# Antibody mutations against a Helicobacter pullorum DUF1737 protein

The target is a DUF1737 domain-containing protein from Helicobacter pullorum.

Target sequence (residues cited without a prefix): MEKEETSEYKVIENFYLKLLEKEVNDILKNGYEVLGGISICQYDGIFPNHKILYAQAMIKRIKNGNE

Starting antibody Fv (heavy chain H: and light chain L:, each numbered sequentially): VH: EVQLVQSGAEVKKPGESLKISCKGSGYTFLSYFIHWVRQAPGQRLEWMGSIYPYDRAAAYNQKFKDRFVFSLDTSVSTAYLQISSLKAEDTAVYYCAREKRGSLLYWGQGTTVTVSS VL: DIQMTQSPSSVSASVGDRVTITCSASQGISSYLNWYQQKPGKAPKLLIYHVSSLESGVPSRFSGSGSGTDFTLTISSLQPEDFATYYCQYLGKTPITFGGGTKLEIK

Computed backbone of the complex, before any changes:
Amino acid sequence: MEKEETSEYKVIENFYLKLLEKEVNDILKNGYEVLGGISICQYDGIFPNHKILYAQAMIKRIKNGNE
Amino acid sequence: EVQLVQSGAEVKKPGESLKISCKGSGYTFLSYFIHWVRQAPGQRLEWMGSIYPYDRAAAYNQKFKDRFVFSLDTSVSTAYLQISSLKAEDTAVYYCAREKRGSLLYWGQGTTVTVSS
Amino acid sequence: DIQMTQSPSSVSASVGDRVTITCSASQGISSYLNWYQQKPGKAPKLLIYHVSSLESGVPSRFSGSGSGTDFTLTISSLQPEDFATYYCQYLGKTPITFGGGTKLEIK
Repeated sequence: MEKEETSEYKVIENFYLKLLEKEVNDILKNGYEVLGGISICQYDGIFPNHKILYAQAMIKRIKNGNE
Repeated sequence: EVQLVQSGAEVKKPGESLKISCKGSGYTFLSYFIHWVRQAPGQRLEWMGSIYPYDRAAAYNQKFKDRFVFSLDTSVSTAYLQISSLKAEDTAVYYCAREKRGSLLYWGQGTTVTVSS
Repeated sequence: DIQMTQSPSSVSASVGDRVTITCSASQGISSYLNWYQQKPGKAPKLLIYHVSSLESGVPSRFSGSGSGTDFTLTISSLQPEDFATYYCQYLGKTPITFGGGTKLEIK
């Protein structure tokens, strides 16, 4: 039997670290936890000021009756 | 839960101005690009430009840069499209859309603008 | 500017048919190629993002493929609710461009 620990995986991403922090903190209030550290990459987008993307993986473990 | 709700239909005469609103809810308004897209009757979708609410960085399709202005009121999570000196060719449905990872996932319901003498 | 050319401009098909719609870019593009469905009087709905990724809630009969300049949207078994206009869209370069649309009609 597979346990009801099926996880909800979410990636939060932003061009600004301060906005990433805000969104991560909001998601932490919803039963998610961080999975690993922040990732940083070049973003090949259309705006010259948005060339770095910050991302944080988040995971929520879901169990019966814990709603 | 993510919703973009636009202001209602407008009927205008040439030379007038209008301002279309797009109110976002269910997400962090500052964190996502808002795009404006128009569709004239029977025509393809046409990108007008986009704006990033946090830093107000904006890009306009060159076709629209003279009479079309993007603005924001972040205190009420609302983007605006202002059109001045309206022409009959501005008759169209105007959409706002929120970008996620290089695609337009969430769309407003559209605002029908009719410009006729 | 990158031009997106869709073909056919319209197609008439029956429920159960396989339908393929193509989108050609005027030059090689990255994988930021998306497909939208639009029904009369409604906003477009995202179906496929980044060439081949199926958006959540979109039926598996929809699929996308392609690279370089040539991309396709396929509906493997047409359903009554699939009669709509379909647009491709490239978001990797400004101005962001949409294809001319493909109107899918019931035969």

Every structure and outcome here is a computed prediction, with nothing measured in the lab.

## Trial 1: H:S31Y, H:Y54M and H:G102S

H:S31 in CDR-H1 hydrogen-bonds to the target's N14, H:Y54 in CDR-H2 rests against Y16 and L19, and H:G102 in CDR-H3 grazes Y43. Is predicted binding preserved, improved or reduced by these mutations?

Reduced, so the starting design stays. The variant has no reliable pose. Losing the ring at H:54 or crowding N14 could be responsible, but the mutations cannot be separated.

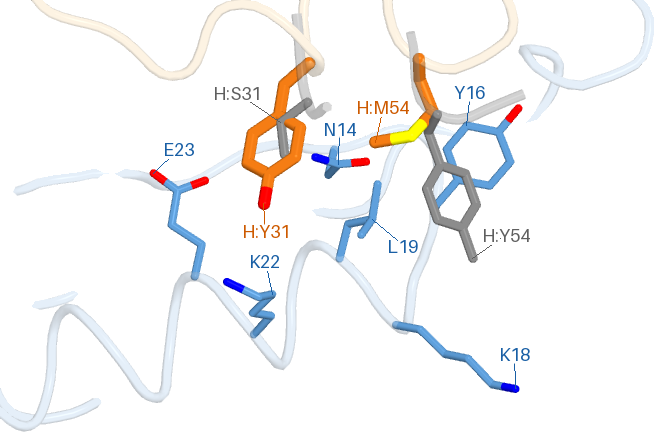
H:S31Y and H:Y54M near N14, Y16 and L19, with old side chains gray, new ones orange and target residues blue. Throughout, dashed lines are the polar contacts of just the one model drawn; the text counts only contacts that most of the models share.

## Trial 2: H:S50D, H:Y52S and H:A58I

In CDR-H2, H:S50 and H:A58 brush F47, while H:Y52 hydrogen-bonds to N14 and packs against F15, Y16 and H50. Would these mutations be expected to help or hurt the interaction?

Hurt. No dependable placement emerges. Serine probably cannot fill the tyrosine's space among the target's rings, and aspartate may be unwelcome beside nonpolar F47.

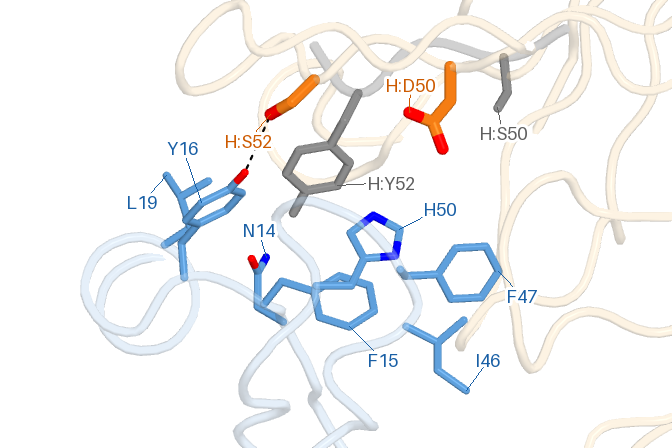
H:Y52S and H:S50D with N14, F15, Y16, F47 and H50.

## Trial 3: H:T28I and L:T94G

H:T28 in CDR-H1 has no consistent contact, and L:T94 in CDR-L3 leans on I46. Is this pair likely to strengthen predicted binding?

Yes, likely, and both mutations carry forward. H:I28 packs against the helix residues K22 and E23, whose carbon stems can accommodate a nonpolar neighbour. L:G94 only skims I46, but the adjacent L:K93 gains packing and a salt bridge with D44, perhaps because glycine loosens the loop. Either mutation could supply the gain.

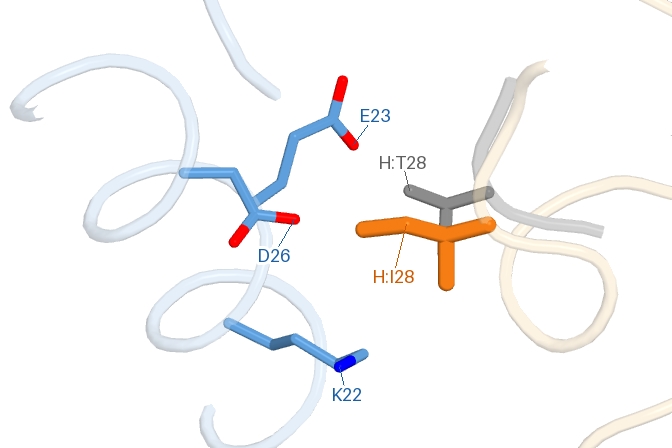
H:T28I beside K22, E23 and D26.

## Trial 4: H:Y54R

H:Y54 lies against Y16 and L19. What is the predicted effect of arginine here?

Negative, and strongly so. This single mutation leaves the complex without a trustworthy pose. An aromatic and an aliphatic partner probably suit a tyrosine ring much better than a flexible, charged side chain.

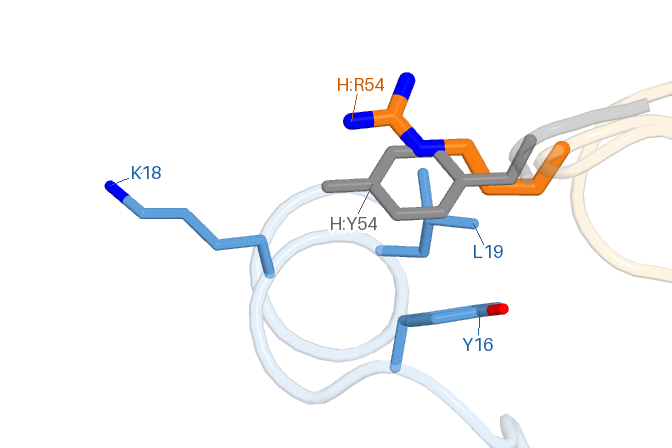
H:Y54R with Y16, K18 and L19.

## Trial 5: H:F33L

H:F33 in CDR-H1 packs against F15, F47 and H50. If we swap in leucine, is the binder predicted to hold the target any differently?

Yes, its modelled hold weakens. H:L33 keeps only F47. Leucine is still hydrophobic, but apparently lacks the reach and flat face needed to meet all three rings.

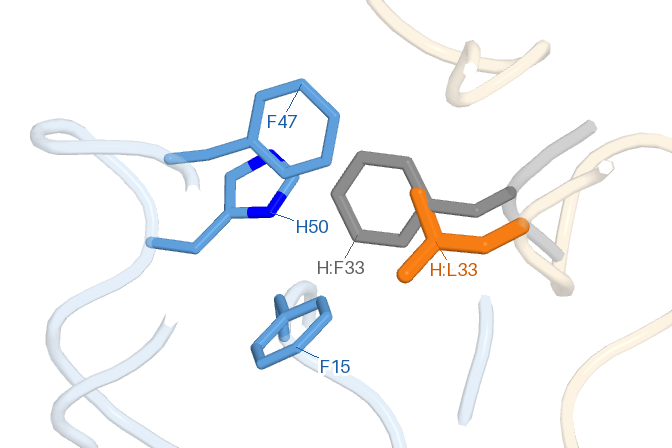
H:F33L among F15, F47 and H50.

## Trial 6: H:Y54K and H:A59W

In CDR-H2, H:Y54 covers Y16 and L19, and the small H:A59 sits against F47. How would you characterise the predicted outcome?

Greatly impaired binding in the prediction, with no settled pose. Lysine removes the ring as arginine did, which may be explanation enough. Tryptophan could also crowd F47.

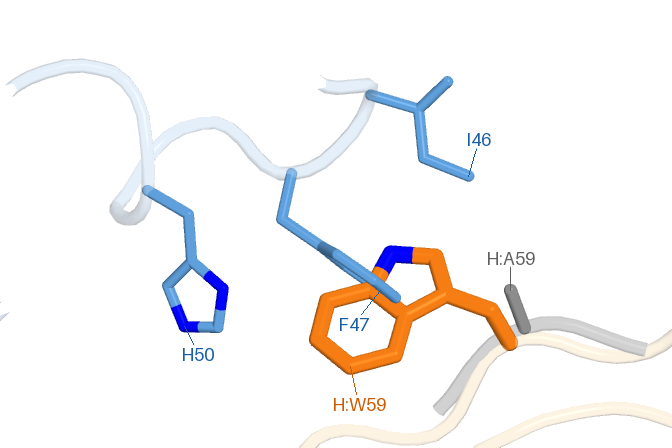
H:A59W, overlaid on the earlier design's pose, with I46, F47 and H50.

## Trial 7: H:Y52F

In the best design so far, H:Y52 hydrogen-bonds to N14 and packs against F15, Y16, L19 and H50. Is predicted binding preserved, improved or reduced without its hydroxyl?

Improved, and H:Y52F is kept. Phenylalanine gives up the hydrogen bond but retains all four packing partners. The ring seems to be what matters. A partly buried hydroxyl must shed water, and its bond to N14 may not have repaid that cost.

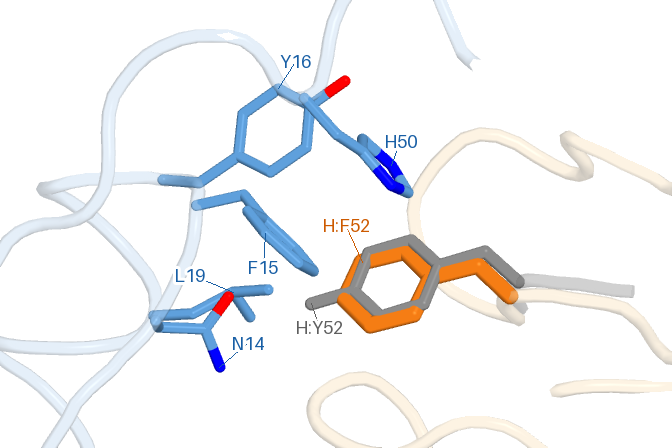
H:Y52F with N14, F15, Y16, L19 and H50.

## Trial 8: H:K100Y, H:R101H and H:G102K

In CDR-H3, H:R101 now hydrogen-bonds to the backbone of V11, while H:K100 and H:G102 make no lasting contact. Would these mutations be expected to help or hurt?

Hurt, despite several new contacts. H:Y100 grazes V11, H:H101 packs and hydrogen-bonds with E13, and H:K102 lies against Y43 and D44, bonding to the latter's backbone. H:F33 and H:E99 also reach Y43.

However, H:F33 loses F47, H:F52 loses L19, and H:S31 trades its backbone bond to N14 for a side-chain one. The gains around CDR-H3 may come at the expense of the central packing.

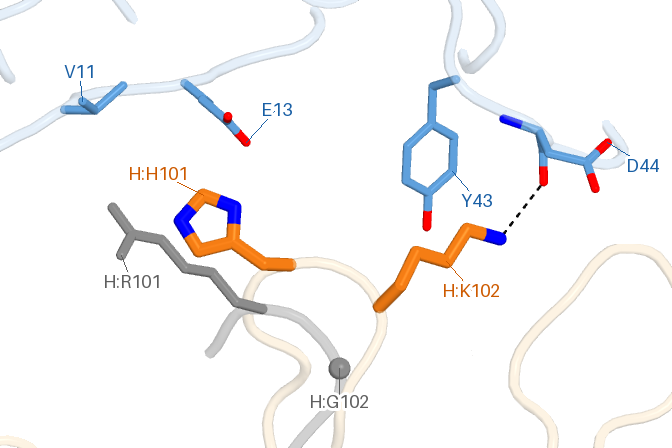
H:R101H and H:G102K with V11, E13, Y43 and D44.

## Trial 9: H:I28E, H:F52S and L:K93R

H:I28 rests on K22 and E23, and H:F52 on F15, Y16, L19 and H50. L:K93 has a salt bridge to D44 and a backbone bond with I46. Are these mutations likely to strengthen predicted binding?

No, they probably weaken it greatly, and no clear pose remains. Arginine keeps the positive charge, so suspicion falls more on the cavity serine would leave and on glutamate beside the like-charged E23.

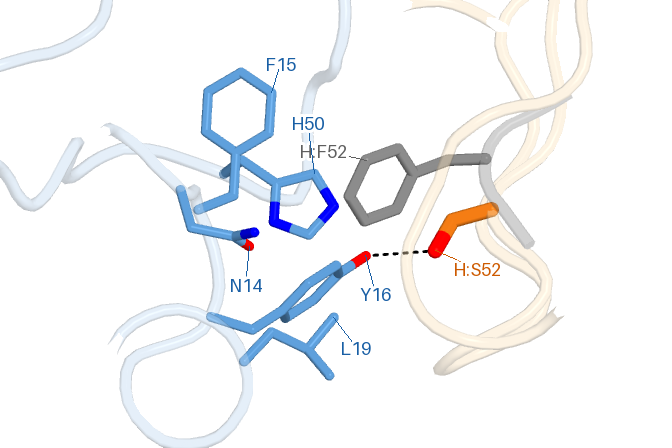
H:F52S with N14, F15, Y16, L19 and H50.

## Trial 10: H:I28L, H:Y32W and H:D55N

H:I28 touches K22 and E23. H:Y32 in CDR-H1 packs and hydrogen-bonds with E23, and H:D55 in CDR-H2 accepts hydrogen bonds from Y16 and H50. What is the predicted effect?

Negative, by a wide margin. Although each mutation looks conservative, the variant cannot be placed reliably. Tryptophan lacks tyrosine's hydroxyl, and asparagine is a weaker acceptor than aspartate, so the polar contacts may need exact partners.

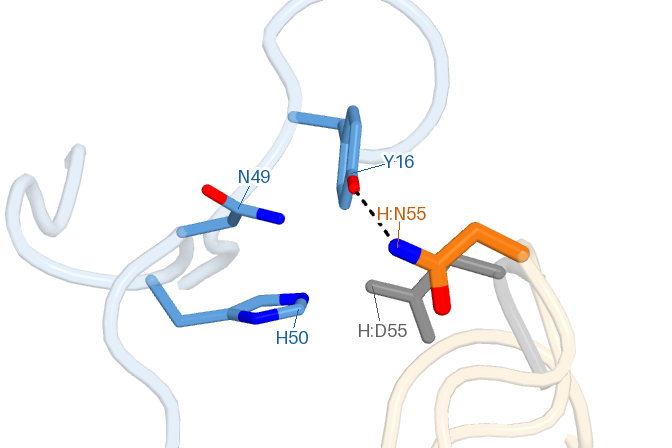
H:D55N with Y16, N49 and H50.

## Trial 11: H:D55Y, H:A57H and H:A59V

H:D55 bonds to Y16 and H50, while H:A57 and H:A59 lie against F47. With three larger residues in CDR-H2, is the binder predicted to hold on any differently?

Yes, its predicted hold is far weaker, with no credible pose. The carboxylate's hydrogen bonds are presumably lost, and the added bulk may leave F47 too little room.

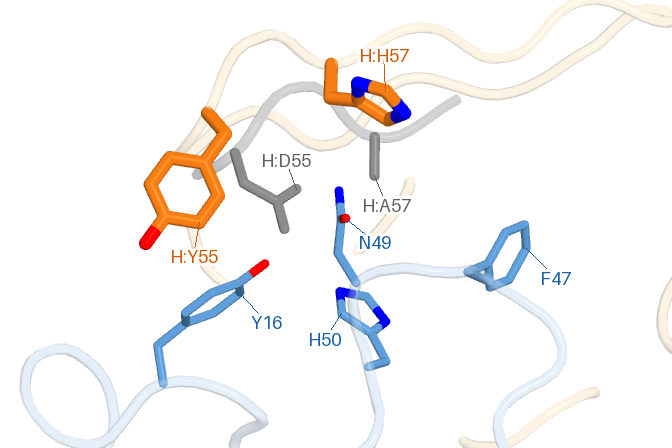
H:D55Y and H:A57H with Y16, F47, N49 and H50.

## Trial 12: H:Y32H and H:G102K

H:Y32 packs and hydrogen-bonds with E23, whereas H:G102 has no regular partner. How would you characterise the predicted outcome?

Impaired binding in the prediction. H:K102 reaches Y43 and the D44 backbone, and H:E99 bonds to Y43. But H:H32 loses E23, perhaps because it is shorter, while H:I28 loses K22 and H:F52 loses L19. H:S31 again switches its N14 bond from backbone to side chain. The binder seems to ease away from the target's helix.

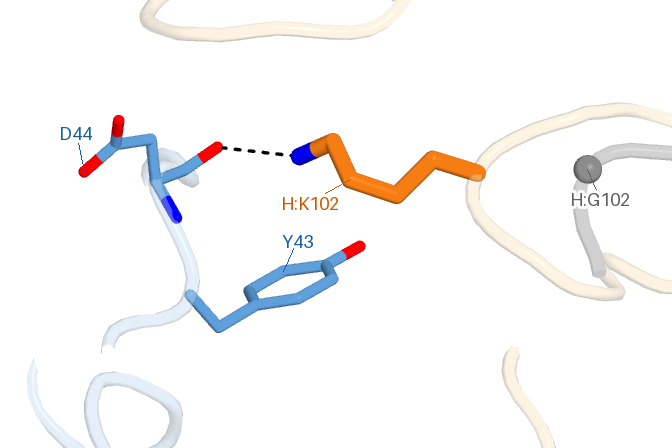
H:G102K beside Y43 and D44.

## Trial 13: H:L104F

H:L104 in CDR-H3 has no persistent contact with the target. Is predicted binding preserved, improved or reduced by phenylalanine?

Reduced. H:F104 finds no target partner either, so the contacts do not explain the result. The larger ring might disturb the antibody's own loop packing.

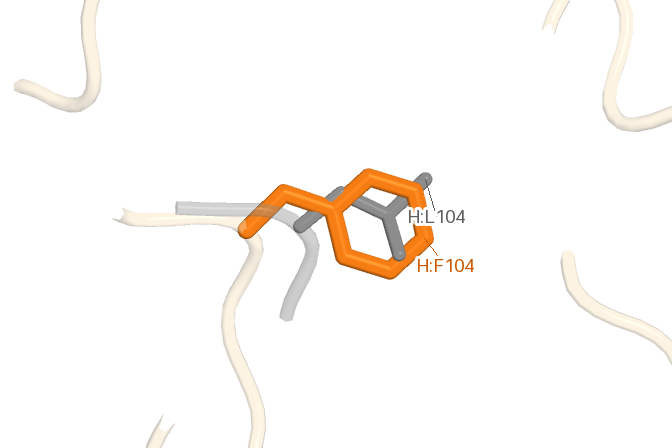
H:L104F, with no target residue close enough to draw.

## Trial 14: H:L30F, H:Y54V and H:R101G

H:L30 in CDR-H1 now only brushes L19, H:Y54 packs against Y16 and L19, and H:R101 bonds to the V11 backbone. Would these mutations be expected to help or hurt?

Hurt, severely, leaving no convincing pose. Valine is nonpolar but probably too short to replace the ring, and glycine has no side chain to reach V11. Their separate costs are unknown.

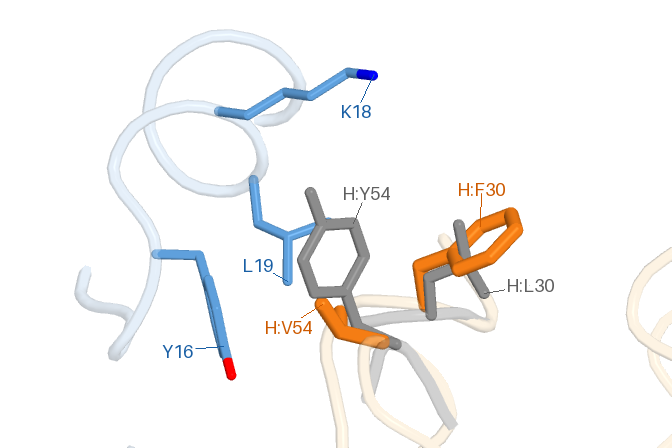
H:Y54V and H:L30F, overlaid on the earlier design's pose, with Y16, K18 and L19.

## Trial 15: H:L30E, H:Y54E and H:A57F

H:L30 skims L19, H:Y54 meets Y16 and L19, and H:A57 touches F47. Are these mutations likely to strengthen predicted binding?

No, they probably weaken it sharply. The variant has no reliable placement. Two carboxylates near L19 would suit that nonpolar surface poorly, even with K18 nearby, and phenylalanine may crowd F47.

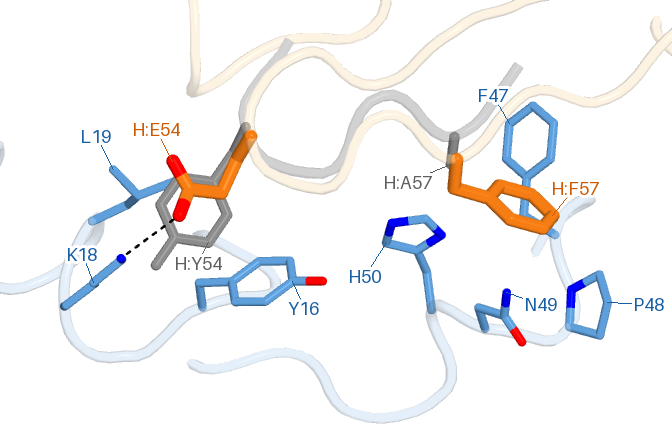
H:Y54E and H:A57F with Y16, K18, L19, F47 and H50.

## Trial 16: H:G102K

H:G102 has no stable target contact in the best design so far. What is the predicted effect of lysine on its own?

Negative. H:K102 packs against Y43 and bonds to the D44 backbone, and H:F33 and H:E99 also engage Y43. Meanwhile H:F52 loses L19, H:Y32 stops packing on E23, and H:S31 bonds to N14 through its side chain instead of its backbone. In this setting, lysine appears sufficient to cause the trade seen in trials 8 and 12.

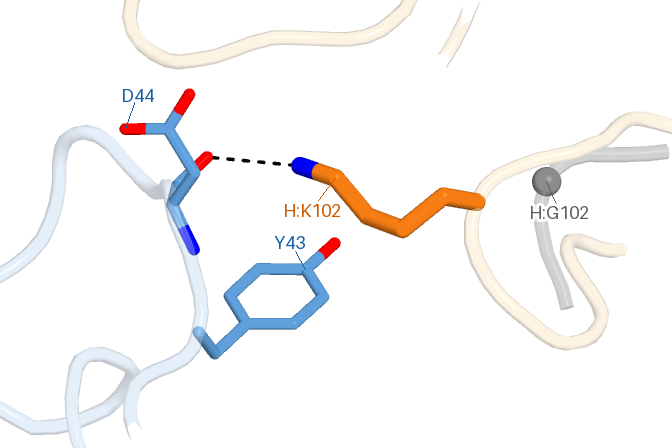
H:G102K with Y43 and D44.

## Trial 17: H:Y32H and L:P95Y

H:Y32 packs and hydrogen-bonds with E23, while L:P95 in CDR-L3 makes no sustained contact. If we swap in this pair, is the binder predicted to hold on any differently?

Yes, it loses much of its modelled hold. H:H32 only grazes E23, and L:Y95 gains no partner. The missing hydrogen bond probably contributes, though replacing proline could also reshape CDR-L3.

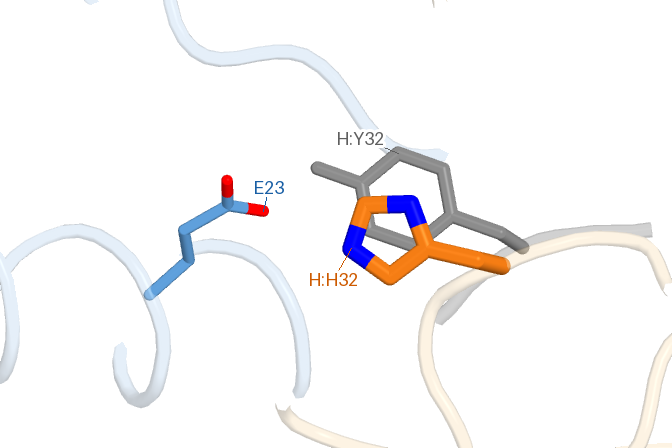
H:Y32H beside E23.

## Trial 18: H:R101H, H:G102K and L:P95Y

H:R101 bonds to the V11 backbone, and neither H:G102 nor L:P95 holds a target contact. How would you characterise the predicted outcome?

Improved binding in the prediction, so all three carry forward. H:H101 packs and hydrogen-bonds with E13, and H:K102 does both with Y43. L:Y95 still has no partner, and H:A59 loses F47.

Unlike in the earlier H:G102K variants, the lysine does not bond to the D44 backbone, H:F52 keeps L19, and H:S31 keeps its backbone bond to N14. The combination may let CDR-H3 engage without disturbing the centre, but no single mutation can be credited.

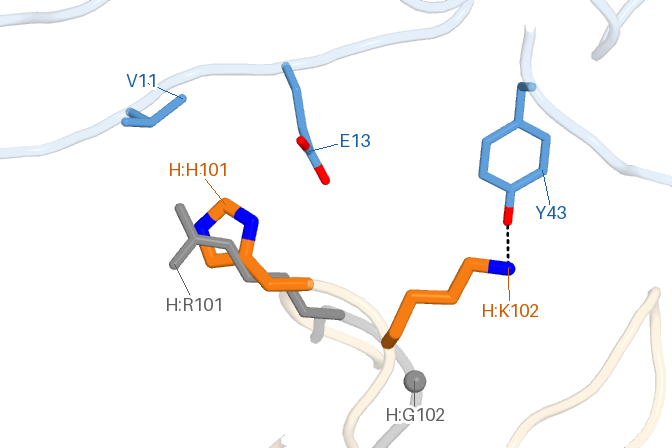
H:R101H and H:G102K with V11, E13 and Y43.

## The resulting design

The best design overall comes from trial 18 and carries H:T28I, H:Y52F, H:R101H, H:G102K, L:T94G and L:P95Y. It is predicted to bind far better than the starting design, although confidence in its interface is only moderate.

Final sequence: VH: EVQLVQSGAEVKKPGESLKISCKGSGYIFLSYFIHWVRQAPGQRLEWMGSIFPYDRAAAYNQKFKDRFVFSLDTSVSTAYLQISSLKAEDTAVYYCAREKHKSLLYWGQGTTVTVSS VL: DIQMTQSPSSVSASVGDRVTITCSASQGISSYLNWYQQKPGKAPKLLIYHVSSLESGVPSRFSGSGSGTDFTLTISSLQPEDFATYYCQYLGKGYITFGGGTKLEIK

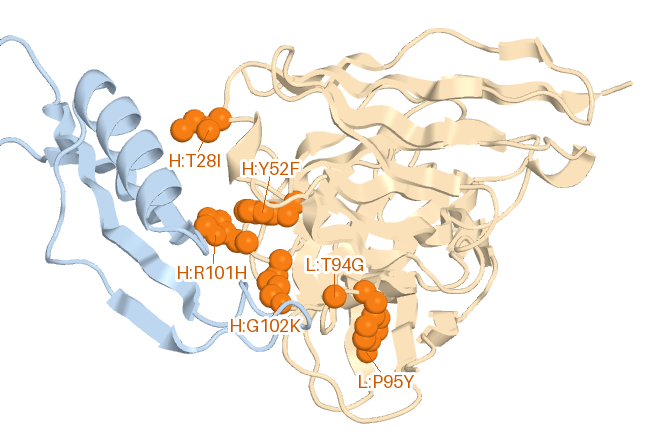
The whole final complex, with the target pale blue, the binder pale orange and side chains that differ from the start as orange spheres.

## What this target wants from a binder

The predictions favor aromatic rings against the patch formed by F15, Y16, L19, F47 and H50: phenylalanine at H:33 and H:52, and tyrosine at H:54. These positions have the firmest evidence, since each was mutated alone.

Around that centre, with support only from combined mutations, they favor aspartate at H:55 for Y16 and H50, tyrosine at H:32 for E23, and isoleucine at H:28 for K22 and E23. The best model also keeps H:S31's backbone bonded to N14 and L:K93 paired with D44. Histidine at H:101 and lysine at H:102 add E13 and Y43, but are favored only in the combination that includes L:P95Y.

The predictions argue against shrinking or charging the central rings and against phenylalanine at H:104, and more tentatively against bulk at H:57 and H:59 beside F47. Above all, they disfavor new contacts at the edge that cost packing in the centre.